# Design review: a minibinder against UPF0147 protein MMINT_16370

The target was the UPF0147 protein MMINT_16370, or possibly one domain of it. Its site was a helical surface mixing hydrophobic, polar and charged side chains, and the binder was a 93-residue minibinder. All structures and binding effects here were predictions from computer-modelled interfaces, not measurements.

Target sequence: MADNSNLKQIIDVLDQLADDTSVPRNIRRGANDAKDKLLKQDEALDVKAASAIFILDELANDPNIPLHGRTLIWNIISQLEMVK

Starting design: PPLPGETGEERERREAQRAADIRYFASVVIGEAVAYGPEIAGQLKSMIRKAMKHFPIEPKELFPFFLEELQKVEPADRERALPIFEAIFAELQ

Predicted complex (target, then binder):
């Protein structure tokens, strides 16, 4: 189901977003914050996913993010909703 | 509808950009459906919901964009992907 390879793929995409200089710095920082939530070892997967989704949802509403970044964030959120 | 002080040409350009953005979004989601098939229908539906709020756009206006973009993919891909989107948009209506 939602196994470690799916979470690893989500983290890899978050890393791509965090390194994408075509998006504003606050968005790249937010991507790293979301990744940090997912990497916490002492929390249940559904708690980690919800924490990451909260961060990403706020980023996706930023009017300054270009469409390709917004679409990527929507994709990550959708994958996280399927994990939990 | 026109914005305050907006010329007819400015409105046409703004509406064309919105349509181009919606087409780009649809093409990305279709690519995912082709690559991964019906098992990711829930993910695709969630992305479409977010787009509906963002543009904003209603399902009845959005679905024709998907149909138009589906005509641009190979027929075999279109045959596999179309039922996925018919199901998603039926649930969103």
């Amino acid at each position: 189901m939602a196994d470690n390879s799916n979470l690893k793929q989500i983290i890899d995409v978050l890393d791509q977003l965090a390194d994408d200089t075509s998006v504003p710095r606050n968005i790249r920082r937010g991507a790293n914050d979301a990744k940090d939530k997912l990497l916490k070892q002492d929390e249940a997967l559904d708690v980690k996913a919800a924490s990451a989704i909260f961060i990403l949802d706020e980023l996706a509403n930023d009017p300054n993010i270009p469409l390709h970044g917004r679409t990527l964030i929507w994709n990550i959120i959708s994958q996280l909703e399927m994990v939990k | 509808p026109p914005l305050p002080g907006e010329t007819g040409e400015e409105r046409e350009r703004r509406e064309a950009q919105r349509a181009a953005d919606i087409r780009y979004f649809a093409s990305v989601v279709i690519g995912e459906a082709v690559a991964y098939g019906p098992e990711i229908a829930g993910q695709l539906k969630s992305m479409i919901r977010k787009a509906m709020k963002h543009f904003p756009i209603e399902p009845k206006e959005l679905f024709p964009f998907f149909l138009e973009e589906l005509q641009k993919v190979e027929p075999a891909d279109r045959e596999r992907a179309l039922p996925i989107f018919e199901a998603i948009f039926a649930e969103l209506q």

At the start, the binder's first helix placed D21 and Y24 against target L67, F25 against target W74, and V28 against target T71. On its second helix, Q43, S46 and M47 gathered around target S78, while K50, A51 and H54 lay against target W74. Binder S46 and K50 also made polar contacts with target E81.

## Round 1: K50V

K50V, in the binder's second helix, was predicted to impair binding severely. The lysine had rested on target W74 and I77 and formed a salt bridge with target E81. With valine, the binder could not be placed reliably. A short, branched side chain probably lacked the reach for this surface, and valine also suits helices less well.

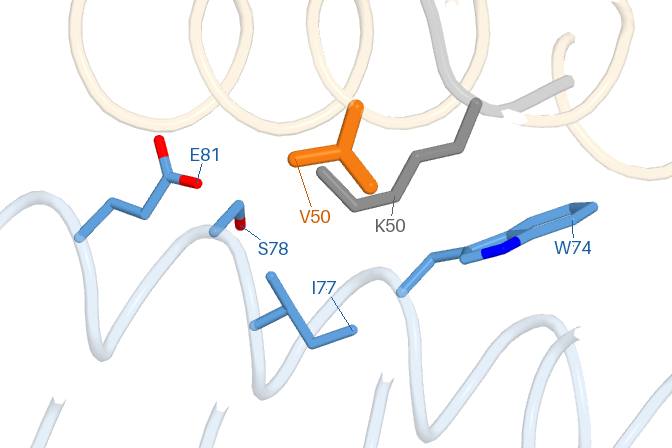
K50V with target W74, I77, S78 and E81, showing the old side chain in gray, the new one in orange and target residues in blue. Only one of the repeated predictions is pictured each time, with dashes for its possible hydrogen bonds; only those that persist from model to model count as bonds in the text.

## Round 2: M47L

Predicted affinity was far lower with M47L than with the starting design. On the second helix, M47 had leaned on target N75, with a backbone hydrogen bond to target S78. The variant gave no dependable model of the complex. Leucine kept the hydrophobic character, so its branched shape may have fitted less well than the flexible methionine.

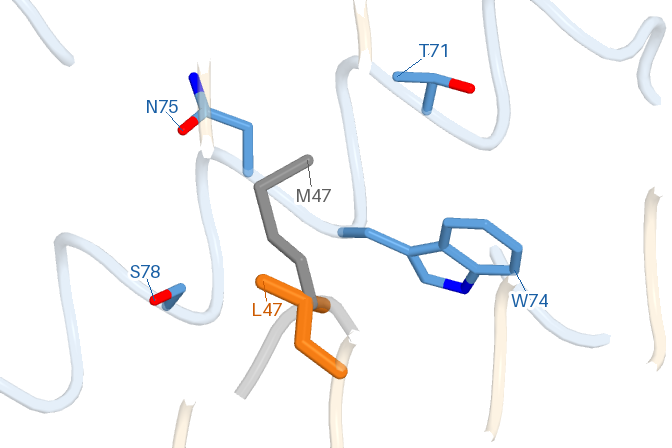
M47L beside target T71, W74, N75 and S78.

## Round 3: A41K

A41K was predicted to improve binding greatly, and this variant became the best design so far. Neither alanine nor lysine at this second-helix position touched the target consistently, so direct contacts did not explain the gain.

The modelled interface did differ afterwards. Binder Y24 and F25 lay against target T71, and binder M47 against target W74, while binder Q43 had no lasting contact and K50 lacked its salt bridge. The added charge may have acted indirectly on how the binder sat.

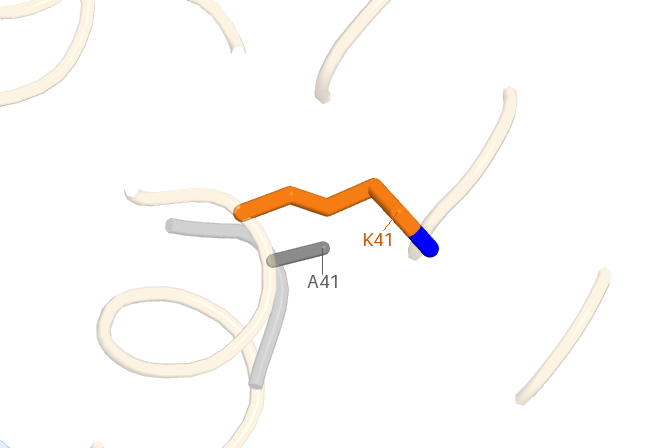
A41K, with no target residue near enough to be drawn.

## Round 4: F25W

Added to the A41K design, F25W was predicted to destabilize the complex greatly. The first-helix phenylalanine had been seated against target T71 and W74, and no convincing arrangement emerged with tryptophan. Both are aromatic, which suggested that the larger ring system did not fit the available space.

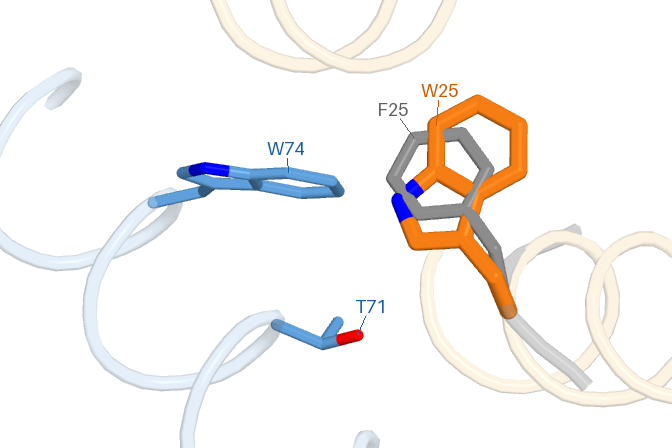
F25W near target T71 and W74, with the variant laid onto the earlier design's pose.

## Round 5: Q43E

Q43E was predicted to be very harmful. This second-helix glutamine had no persistent target contact in the best design so far, and the variant's placement was uncertain, so no lost contact accounted for the result. Glutamate is close to glutamine in size, making its negative charge a possible cause.

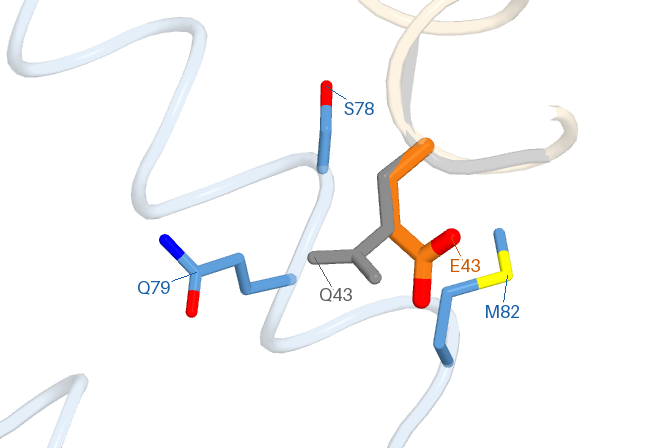
Q43E superimposed on the earlier design's pose, with target S78, Q79 and M82.

## Round 6: M47Q

With M47Q, predicted affinity fell far below that of the A41K design. Methionine had been lying against target W74, whereas the glutamine variant had no reliable binding mode. A polar amide was probably a poor substitute for the thioether. Taken with M47L, this suggested that the position needed both a nonpolar surface and an unbranched shape.

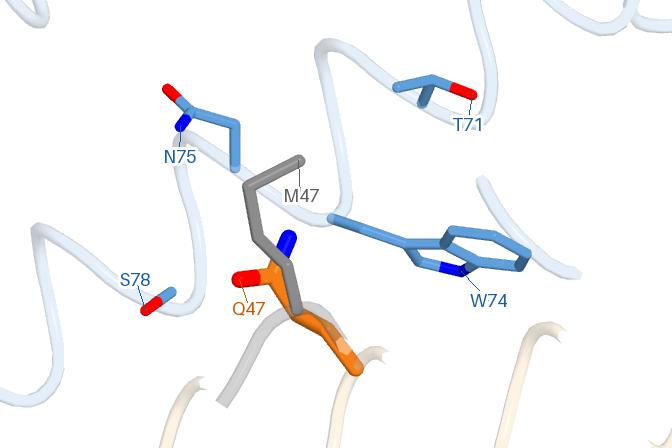
M47Q with target T71, W74, N75 and S78.

## Round 7: P1S and A51F

Together, P1S and A51F were predicted to impair binding severely. Binder P1 sat in a loop without regular target contact, and A51, on the second helix, only grazed target W74. The variant could not be positioned with confidence. Crowding by the new phenyl ring was plausible, although this round did not separate the edits.

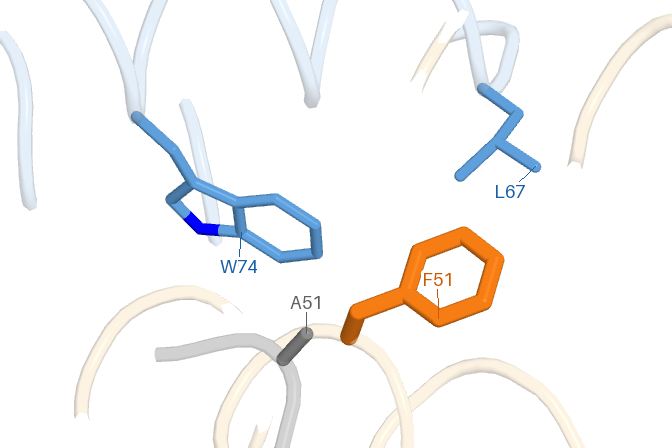
A51F beside target L67 and W74.

## Round 8: Y24L

Y24L gave a much lower predicted affinity than the best design so far. The tyrosine, on the first helix, had rested against target T71, and its replacement left the complex poorly defined. Leucine is hydrophobic but has neither a broad, flat ring nor a hydroxyl, and either loss may have mattered.

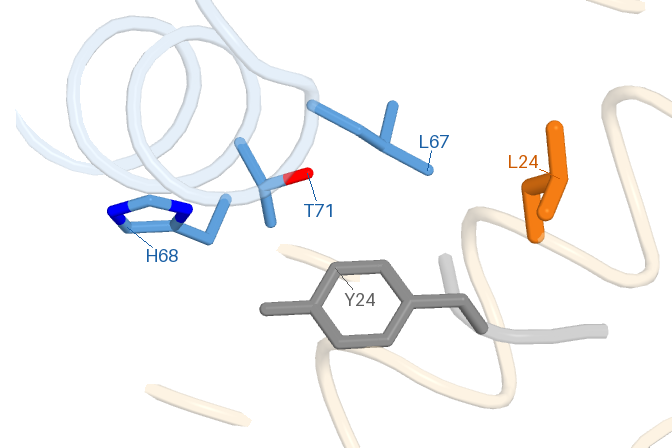
Y24L with target L67, H68 and T71.

## Round 9: Q43N and A51W

The second-helix pair Q43N and A51W was predicted to destabilize the complex strongly. Beforehand, binder Q43 had no regular partner and A51 just brushed target W74. Afterwards, the model was too uncertain to assign contacts. Tryptophan may have been too bulky for the alanine's place, but shortening the amide at position 43 could also have contributed.

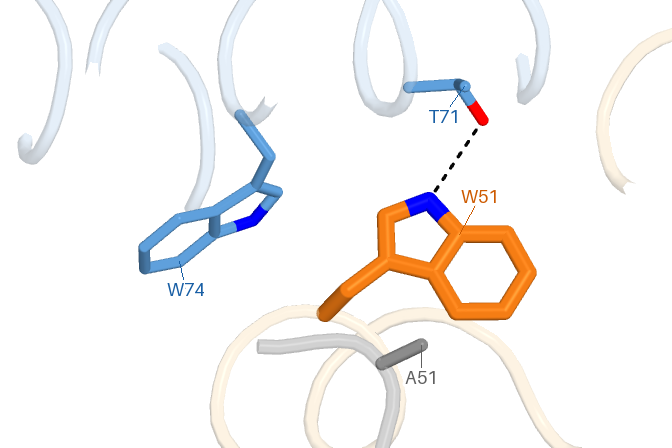
A51W next to target T71 and W74.

## Round 10: Q43E and A51G

Combining Q43E with A51G was predicted to be very harmful. Glycine removed the methyl group that had lightly touched target W74, and it tends to loosen helices. No trustworthy pose resulted. Since Q43E alone had already caused a large predicted loss, this round said little about glycine itself.

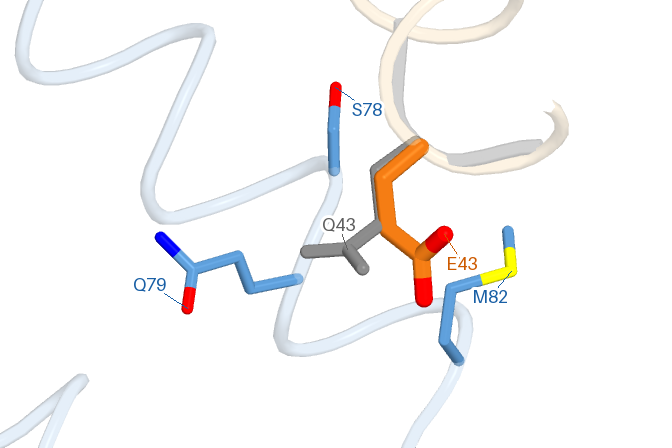
Q43E with target S78, Q79 and M82, the variant overlaid on the earlier design's pose.

## Round 11: E32M and H54F

Predicted affinity was far lower after E32M and H54F. On the first helix, M32 reached target S78, where E32 had made no lasting target contact. On the second, F54 lay against target R70, which histidine had only skimmed. These added contacts did not explain the loss, and neither edit could be singled out.

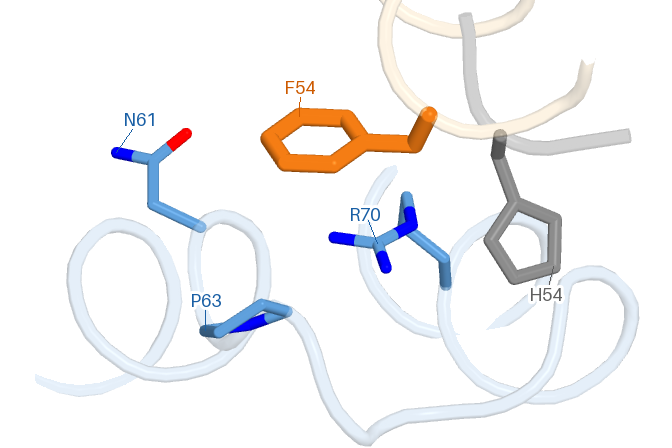
H54F with target N61, P63 and R70, the old binder laid onto the new pose.

## Round 12: D21E and A51M

D21E with A51M was predicted to impair binding. First-helix D21 had hardly touched target L67, while the longer E21 packed against it and hydrogen-bonded to its backbone and to target H68. Binder M51 met target L67 and W74, replacing alanine's faint touch on W74, and binder Y36 gained contact with target M82. The richer interface left the loss unexplained, although accommodating the longer side chains may have carried a cost.

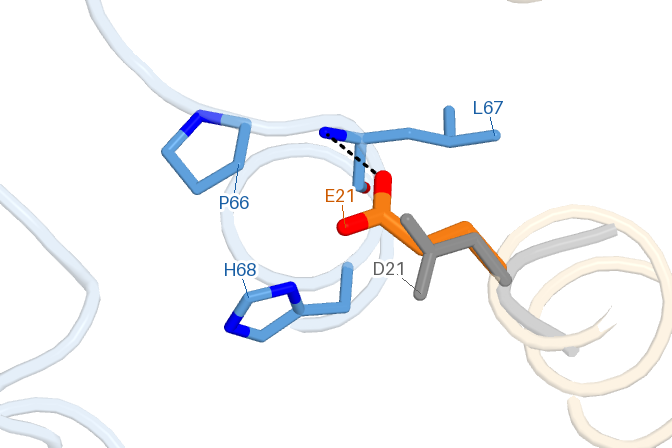
D21E near target P66, L67 and H68, with the old binder superimposed on the new pose.

## Round 13: F25Q

F25Q lowered predicted affinity relative to the A41K design. Glutamine stayed against target W74 and exchanged phenylalanine's packing on target T71 for a hydrogen bond. Elsewhere, binder Y36 hydrogen-bonded to target Q9, and binder Q43 hydrogen-bonded to target N75 and touched S78. The new polar contacts apparently did not make up for a well-fitted phenyl ring.

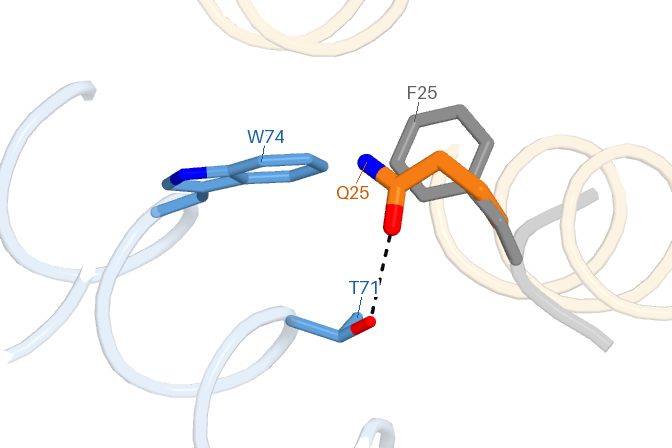
F25Q beside target T71 and W74.

## Round 14: K50R

K50R was predicted to stabilize the complex, and it joined A41K in the best design so far. Lysine had been touching only target W74. Arginine lay along target W74 and I77 and formed salt bridges with target D57 and E81, while binder Q43 gained contact with target S78. Its length and broad guanidinium group probably let it serve both acidic residues, consistent with the predicted loss from the short, uncharged valine.

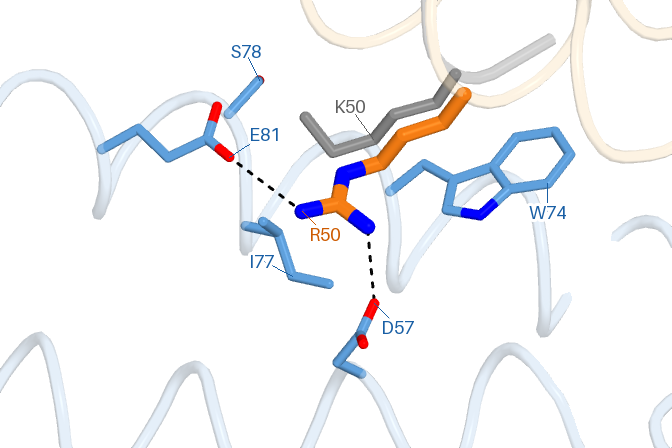
K50R with target D57, W74, I77, S78 and E81.

## Round 15: H54Y

H54Y was predicted to be harmless, leaving affinity about the same, and it was not carried forward. In the design containing K50R, binder H54 rested on target R70 and W74. Tyrosine kept those contacts and added a hydrogen bond to R70. Either ring seemed adequate, perhaps because the new bond merely replaced one with water.

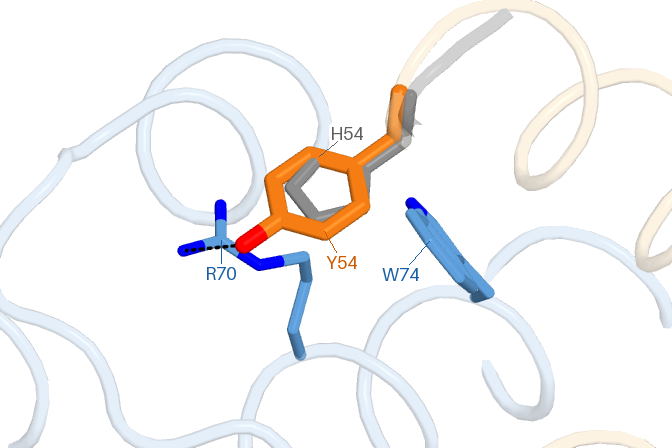
H54Y next to target R70 and W74.

## Round 16: P1S and G42E

P1S and G42E together were predicted to be helpful, and both were kept. The binder's first residue still had no consistent target contact. On the second helix, E42 packed against target M82, which glycine had scarcely reached. Glutamate's methylene groups offer a packing surface, and it favors a helix more than glycine does. That made G42E a plausible source of the gain, but it was not tested alone.

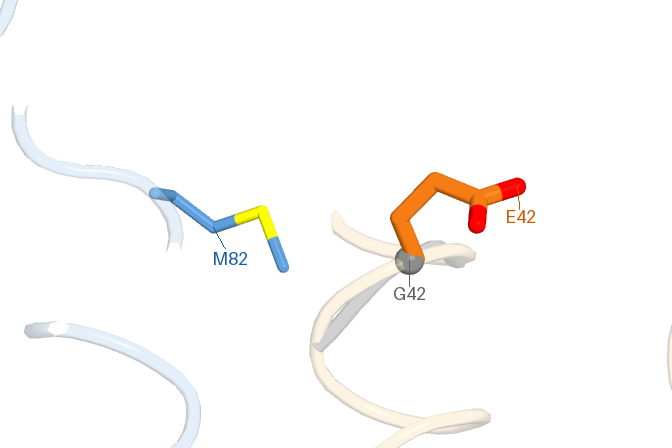
G42E beside target M82.

## Round 17: F25E and S46A

F25E with S46A was predicted to impair binding severely against the best design so far. Binder F25 had lain against target W74, while S46, on the second helix, had touched target S78 and hydrogen-bonded to target E81. The variant yielded no credible pose. Putting a charge in place of the ring and removing the serine hydroxyl could each have been costly, and their shares remained unresolved.

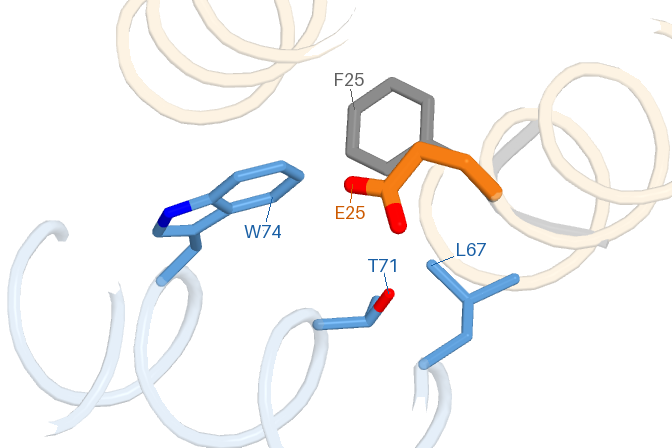
F25E laid onto the earlier design's pose, with target L67, T71 and W74.

## The final design: P1S, A41K, G42E and K50R

The best design overall carried P1S, A41K, G42E and K50R. Its predicted affinity was far higher than that of the start, and its interface was modelled with confidence.

Final design: SPLPGETGEERERREAQRAADIRYFASVVIGEAVAYGPEIKEQLKSMIRRAMKHFPIEPKELFPFFLEELQKVEPADRERALPIFEAIFAELQ

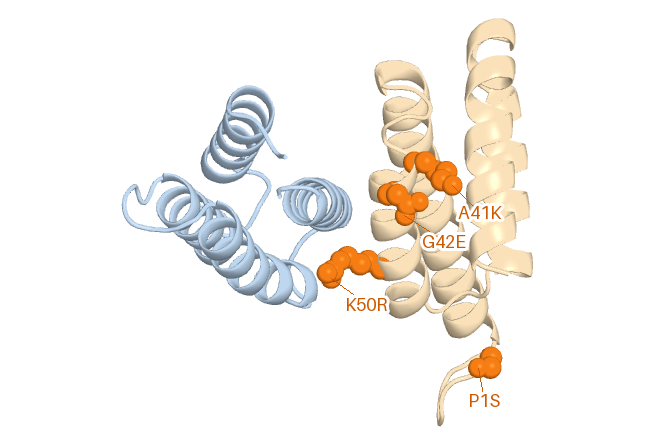
The whole final complex, with the target in pale blue, the binder in pale orange and side chains that differ from the start as orange spheres.

## What this target wants from a binder

The predictions favored a binder that surrounded target W74 with F25, M47, R50, A51 and H54. Phenylalanine was preferred to a larger ring or a polar side chain at position 25, and methionine to leucine or glutamine at 47. Position 50 did best with arginine reaching target D57 and E81, while 54 accepted histidine or tyrosine. Alanine remained the safest choice at 51, although its replacements were only tried alongside other edits.

On one side of this core, binder D21, Y24 and V28 covered target L67, H68 and T71, with tyrosine favored over leucine at 24. On the other, binder E42, Q43 and S46 met target S78, Q79, E81 and M82, with the serine supplying a hydrogen bond. Lysine at binder position 41 was strongly favored despite having no steady contact.

The predictions argued against a negative charge at binder position 43, a short side chain at 50 and, less certainly, bulk at 51. They also gave no support to adding contacts for their own sake: several variants gained packing or hydrogen bonds while predicted affinity fell, so preserving the fit around target W74 appeared the safer priority.